Designing a nanobody against a Paenibacillus NIPSNAP domain-containing protein

The target sequence is: MEIKVFIEYKIISEKRDMFMQLLPDLKQNAAEHGGREYKIYEGTDQPNLIVEEFLLQDIERYQMIKAERLNPDSPFWSKHHEHIAGGADKLHIWAFKALE

The starting nanobody (VHH) is: EVQLVESGGGLVQAGGSLRLSCAASGFTSSNTVTYWYRQAPGKEREWVAAISSGGYTRYADSVKGRFTISRDNSKNTVYLQMNSLKPEDTAVYYCNVVKLLSPSSVDSYWGQGTQVTVSS

Predicted structure:
């Protein structure tokens, strides 16, 4: 059962340029878990509000990427958290299945 | 009380095999991901392998094809089968369990570690 993943956070304004350097790694990480149709957006109503979205083939891959993205002991993801206003506690990750 | 106990470490010749165990108690394994990490003296801790509660696995490039992570949910235990061991695999191996709580929250638990020494 394929699912849609959303990842939402607001970045610290002063760290925007450094955050933009991480974008290829964010896309590559989703692809390494089999993610398809990766896209990343910034809010038009809220500057620096970021949303990532992509498709994953099952719940197990979702569990893995979520645990990885929120793991404070991950060298890369702890670095990503430093760019988030409010830190990892404000990194929100959800998965949805289509109702059709 | 949450406890993780690693076992199965020891001294082995290069080319040999060991099987590590991580036995968990004090929580259910649902909605968890279990990692093996290792740390050699003077080095940073590095990720080795991961397994989700339903059995999806990932491996570091340095161990692919030689190590296999697996789980037995009835025993709340995760295993790391290590084959074709090299001196470079010498390290303390740590079990890390990450429990998913909410969209933005996890609990992370660590075992005390088990020593693996591979002689050349």

The site centres on a target helix running through E60, Q63, M64, K66, A67, E68 and L70. Around it lie the target's E32 and H33, loops at N71 to D73 and near D89, and a strand from H92 to W94. The nanobody's CDR2 covers the E60 end of the helix, CDR1 meets the middle, and CDR3 reaches across to the strand.

The structures and binding effects described here are all computed, not measured. Numbering is sequential along each chain rather than by an antibody scheme. Every swap is in the nanobody, and each variant is compared with its parent, the best design up to that point.

The first variant combines V98T, L100Q and V106W in CDR3, and computed binding goes down sharply. In the parent, V98 rests on target A67 and L100 lies against target Q63, K66 and A67. Their polar replacements only graze the helix, while W106 still meets target L70. The loop also loses its backbone hydrogen bonds to target K66 and I93, suggesting that hydrophobic packing helps hold it in place.

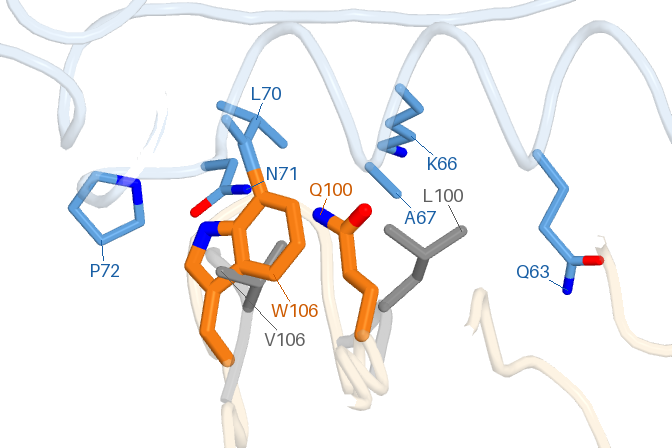
L100Q and V106W beside target Q63, K66, A67 and L70, with old side chains gray, new ones orange and target residues blue. Here and below, any dashes link polar atoms that lie close in one sampled model; the description keeps to bonds found in a majority of the models.

With G54E and Y56V in CDR2 and S104R and S108G in CDR3, the predicted effect is negative. The backbone of G54 donates a hydrogen bond to target E60, whereas E54 merely touches it, putting one acid beside another. V56 keeps the tyrosine's partners, but binder S52 and S53 lose their bonds to target E60 and Q63. A disturbed CDR2 is one plausible cause.

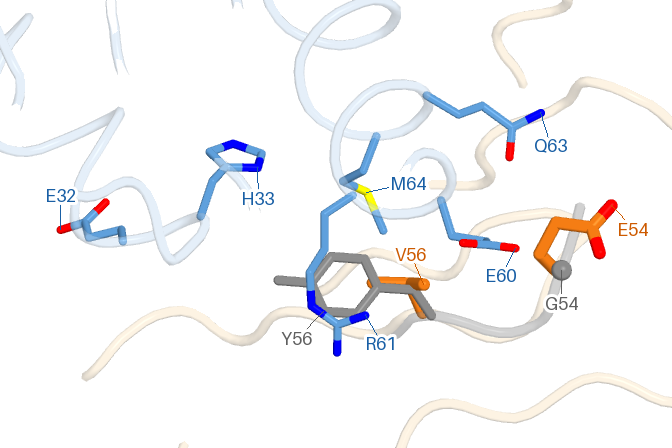
Y56V and G54E with target E60, R61 and M64.

Swapping L100W, S104K and V106L in CDR3 gives a poorer predicted binder. The tryptophan keeps target K66 and A67 but loses Q63. The small S104 bonds to the backbone of target D89 and sits against target H92, while the long lysine only brushes them. Extra size seems to buy nothing here.

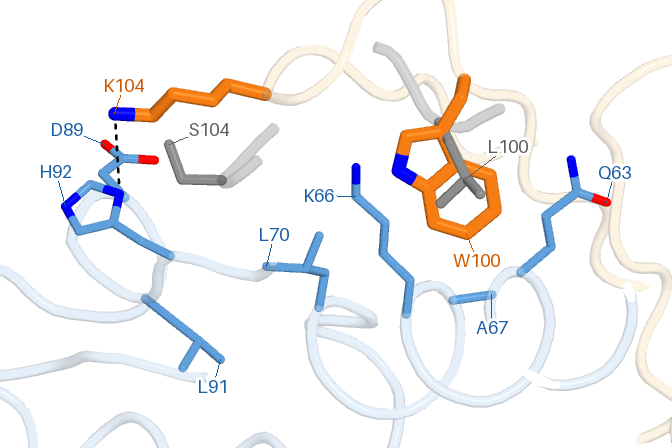
L100W and S104K with target K66, A67, D89 and H92.

Y35T in CDR1, A50R and G54Y in CDR2, and S102R in CDR3 are together predicted to diminish binding greatly. The variant cannot be placed reliably on the target, so its contacts are unknown. In the parent, Y35 bonds to the backbone of target E68, and the small A50, G54 and S102 meet target M64, E60 and K66 respectively. Bulky replacements may simply not fit.

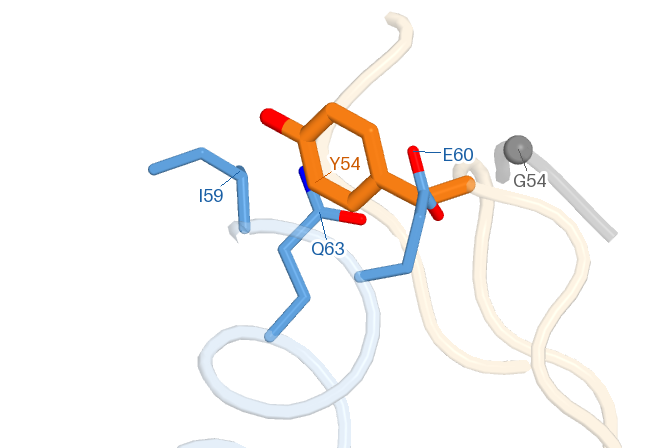
G54Y near target I59, E60 and Q63, with the variant laid onto the parent's pose.

Next come S52Y and S53A in CDR2 with S102A and S104R in CDR3, and computed binding goes down. The hydrogen bonds from binder positions 52, 53 and 102 to target E60, Q63 and K66 disappear, and the nanobody shifts. Y52 now lies on target E32 and H33, and R104 bonds to the backbone of target A88, D89 and L91. These gains apparently fail to repay the lost hold on the helix, including binder V33's packing against target M64 and A67.

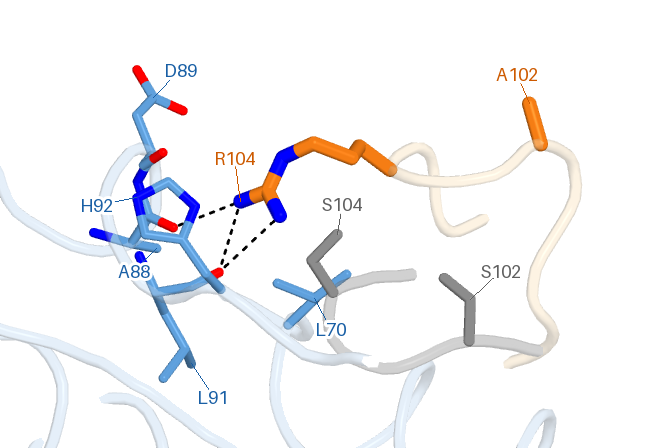
S104R and S102A near target A88, D89, L91 and H92, with the parent laid onto the new pose.

P103S alone, in CDR3, has a positive predicted effect. Like the proline, serine pairs its backbone with that of target I93 and touches target W94, but it also hydrogen bonds to target H92. A small hydroxyl side chain appears to suit this spot, adding a polar partner without upsetting the strand pairing. This variant becomes the parent.

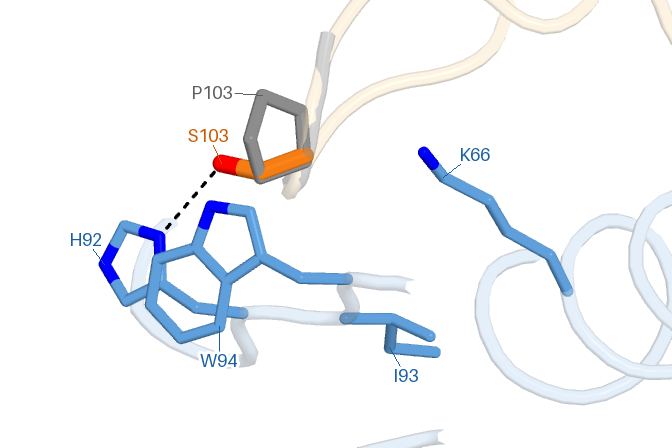
P103S with target H92, I93 and W94.

The variant with G54K and Y56Q in CDR2 and L100Y in CDR3 is a much poorer predicted binder. No dependable bound arrangement emerges to explain why. It gives up the glycine beside target E60, the ring covering target E60, R61 and M64, and the leucine on the helix, any of which could matter.

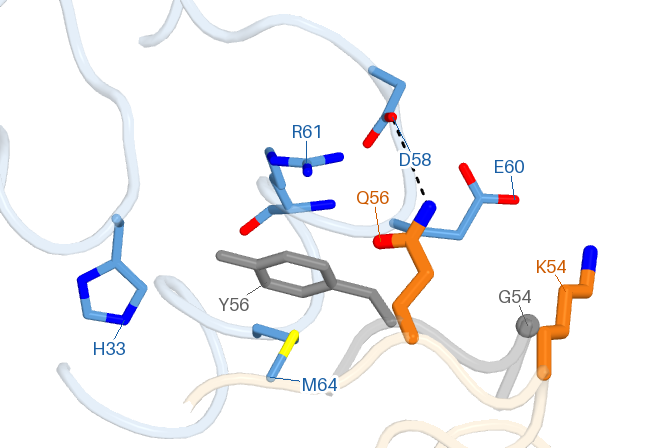
Y56Q and G54K with target E60, R61 and M64.

For R58L in CDR2 with S104D and S108M in CDR3, the predicted effect is strongly negative. Binder R58 forms salt bridges with target E32 and E68, which leucine cannot do. D104 bonds to target H92 but lets go of target D89, perhaps because the acids repel, and binder S103 loses its bonds to the strand. M108 replaces a hydrogen bond to target D73 with packing alone. The losses are too widespread to blame on one swap.

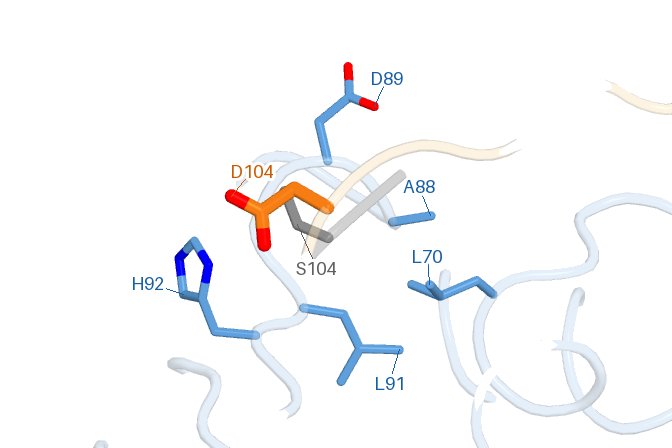
S104D with target D89, L91 and H92.

S52T in CDR2 plus V106I and S108N in CDR3 is predicted to boost binding. Threonine keeps the hydrogen bond to target E60 and, with its extra methyl group, also nestles against target E60 and M64. I106 extends from target L70 to N71, and N108 bonds to target N71 as well as D73. Binder S53 loses its bond to target Q63, but these modest enlargements seem to outweigh that. All three are carried forward.

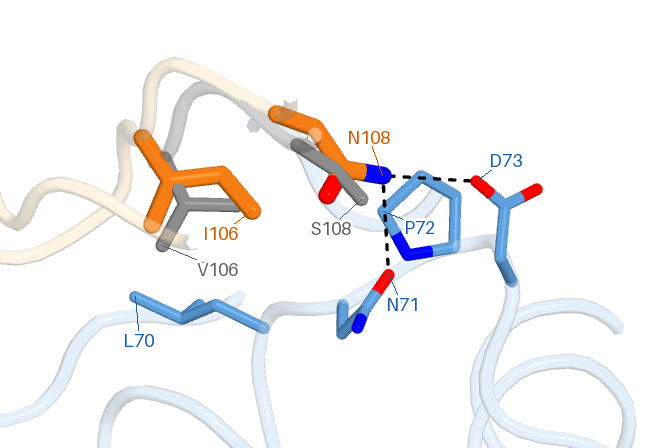
S108N and V106I with target L70, N71, P72 and D73.

Computed binding goes down steeply with N31S in CDR1, T52A and G54S in CDR2, and N108T in CDR3. The swaps look mild, yet each removes hydrogen bonding: from N31 to target Q63, from T52 and G54 to target E60, and from N108 to target N71 and D73. Mostly glancing contacts remain, which suggests that a polar group needs the proper reach to be useful.

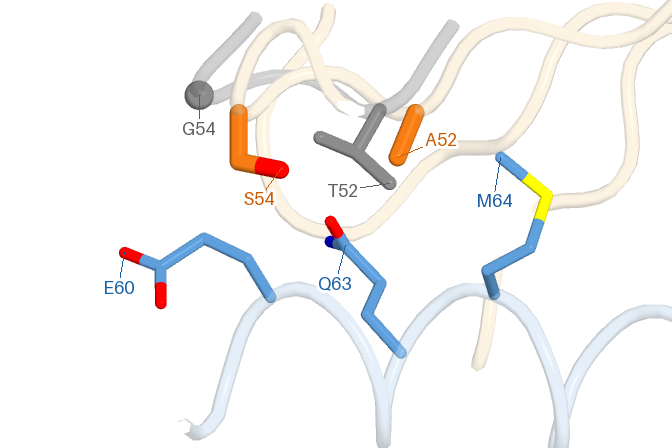
T52A and G54S with target E60, Q63 and M64.

S103P on its own restores the starting CDR3 proline and makes a poorer predicted binder. The backbone pairing with target I93 and the contact with target W94 survive, but the bond to target H92 goes, as does one between binder N96 and target N71. This supports the idea that the serine hydroxyl contributes.

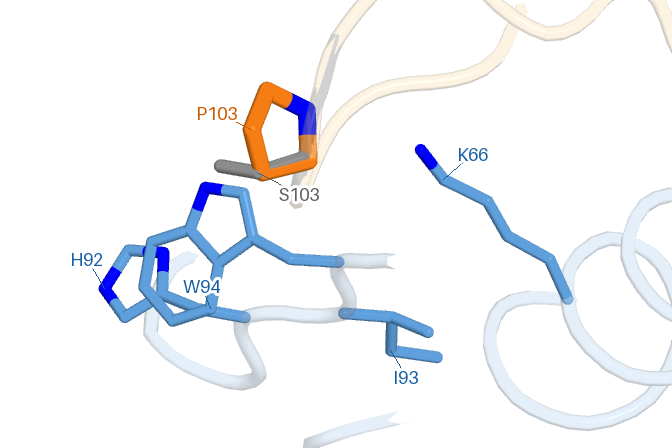
S103P with target H92, I93 and W94.

Combining Y35W in CDR1, Y56D in CDR2, and L100V and N108S in CDR3 has a large negative predicted effect. D56 gains a salt bridge to target R61, but sits near the like-charged target D58 and no longer covers target M64. W35 lacks the tyrosine's bond to the backbone of target E68, V100 falls short of target Q63, and S108 drops target N71. The new charge pair is evidently not enough to compensate.

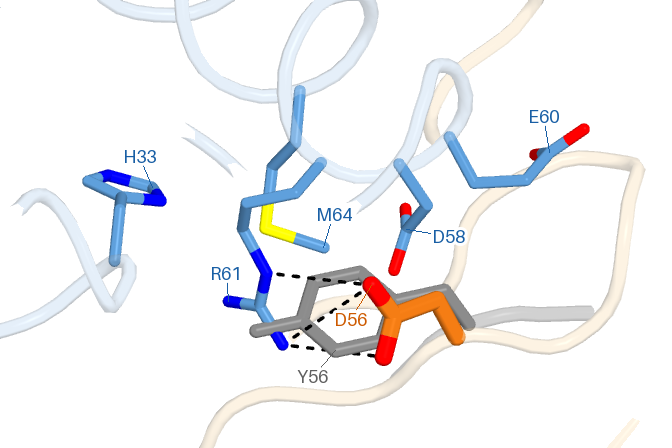
Y56D with target D58, E60, R61 and M64.

The CDR3 swaps V98I, S103P and N108S are predicted to diminish binding. I98 sits on target A67 just as valine does. The likelier costs are that P103 cannot offer a side-chain bond to target H92, and that S108 only skims target D73, where asparagine bonds to both it and target N71.

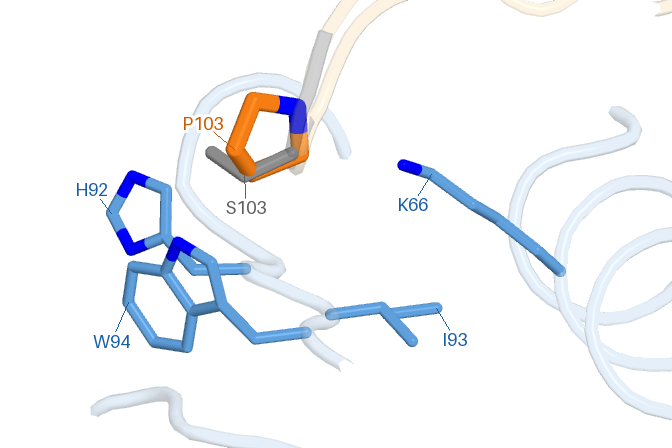
S103P beside target K66, H92, I93 and W94.

A variant carrying V33A in CDR1, Y56W in CDR2, and L100D and S103Q in CDR3 is a far poorer predicted binder. D100 makes a salt bridge with target K66, and W56 adds contact with target H33. However, A33 and D100 surrender most of the hydrophobic packing that valine and leucine supply around target A67, and Q103 loses the bonds to target H92 and I93. Here too, a salt bridge does not seem to make up for a worse fit.

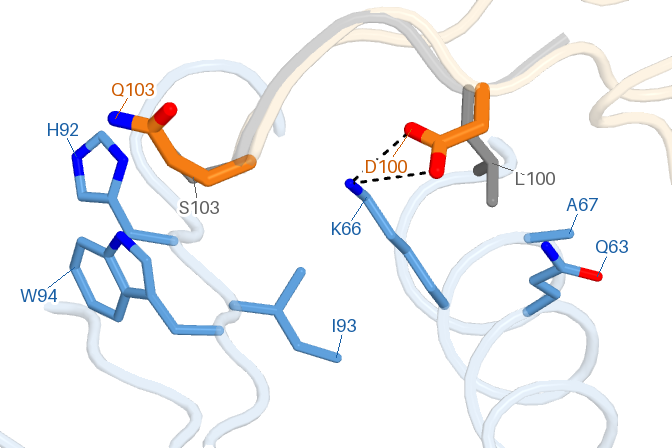
S103Q and L100D with target K66, A67, H92, I93 and W94.

With T52N and S53N in CDR2 and L100Y and I106Y in CDR3, computed binding goes down a long way. The modelled complex is too uncertain to read contacts from. The parent's L100 and I106 lie along the target surface from Q63 to N71, so tyrosines might crowd it, though losing T52's fit against target E60 could also contribute.

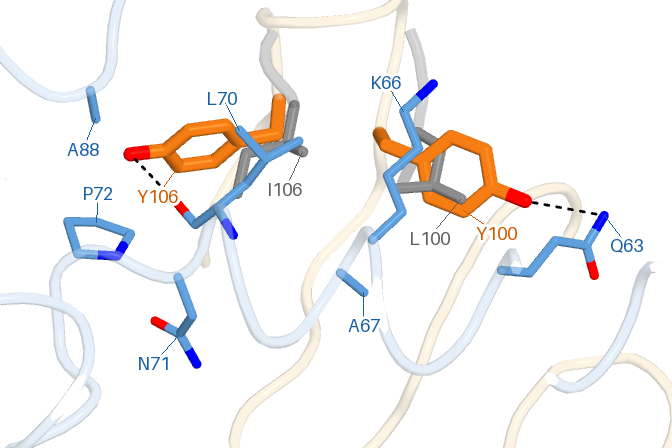
L100Y and I106Y with target Q63, K66, A67, L70 and N71.

The single CDR3 swap S103K has a negative predicted effect. Lysine still touches target W94 but bonds to neither H92 nor I93, and neighbouring binder S102 loses its backbone bond to target K66. Since glutamine also loses the strand pairing while proline and serine keep it, this position probably needs a compact residue.

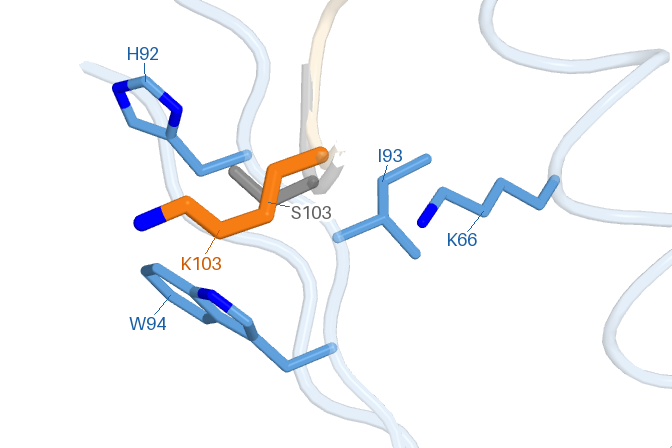
S103K with target K66, H92, I93 and W94.

S29P in CDR1 with V98I, S105R and D107N in CDR3 yields a better predicted binder. Only I98 touches the target steadily, on A67 as before. Elsewhere, target N71 gains a hydrogen bond from binder Y37 and loses those from binder N96 and N108, while binder S103 and N108 settle against target H92 and P72. The contacts do not clearly explain the gain; fuller packing, a stiffer CDR1 or a more positive charge near an acidic site are all possible. This variant becomes the parent.

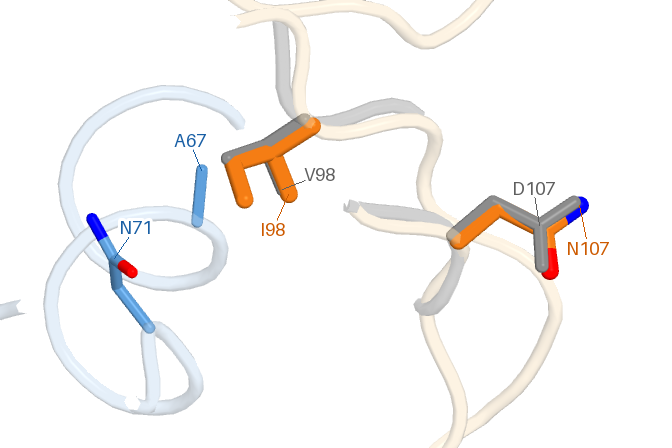
V98I and D107N with target A67 and N71.

T57A in CDR2 with S103P and N108S in CDR3 is predicted to diminish binding markedly. The CDR3 swaps remove hydrogen bonds to target H92 and D73, and binder Y35 loses its bond to the backbone of target E68. T57 has only a faint contact with target M64, so any part it plays may be indirect, through the shape of CDR2.

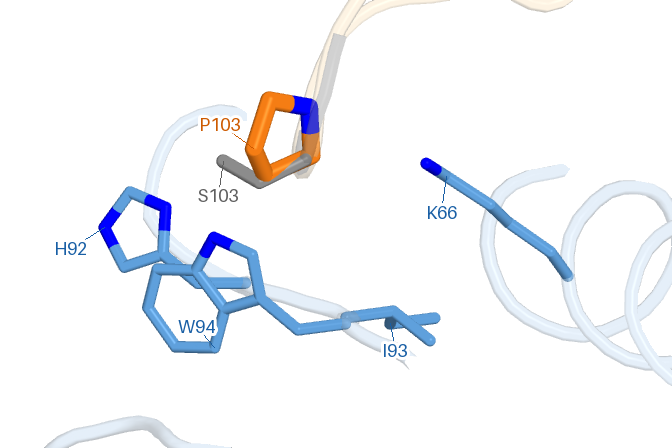
S103P alongside target K66, H92, I93 and W94.

The best design overall carries S29P, S52T, V98I, P103S, S105R, V106I, D107N and S108N, and is a far better predicted binder than the start, with a confidently modelled interface. Its sequence is: EVQLVESGGGLVQAGGSLRLSCAASGFTPSNTVTYWYRQAPGKEREWVAAITSGGYTRYADSVKGRFTISRDNSKNTVYLQMNSLKPEDTAVYYCNVIKLLSSSRINNYWGQGTQVTVSS

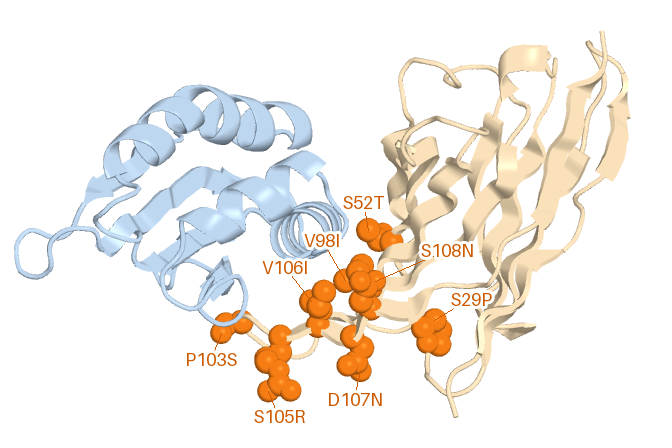
The final complex, with the target pale blue, the nanobody pale orange and side chains that differ from the start as orange spheres.

Against this target, the predictions favor moderately sized aliphatic side chains on the helix: binder V33, I98 and L100 around target A67, and I106 on target L70. Binder Y56 adds an aromatic cover over target M64, with R58 packed alongside. Polar contacts ring this patch, from binder T52 and the G54 backbone to target E60, N31 to target Q63, Y35 to the backbone of target E68, and Y37, N108 and W110 to the target's N71 to D73 loop.

The clearest preference, isolated by single swaps, is for serine over proline or lysine at binder position 103, where it bonds to target H92 while pairing with target I93. The other lessons come from combined swaps and are less certain. They favor keeping binder G54 and S104 small, avoiding polar or aromatic replacements for binder L100, and not trading existing packing and hydrogen bonds for extra bulk or a new salt bridge.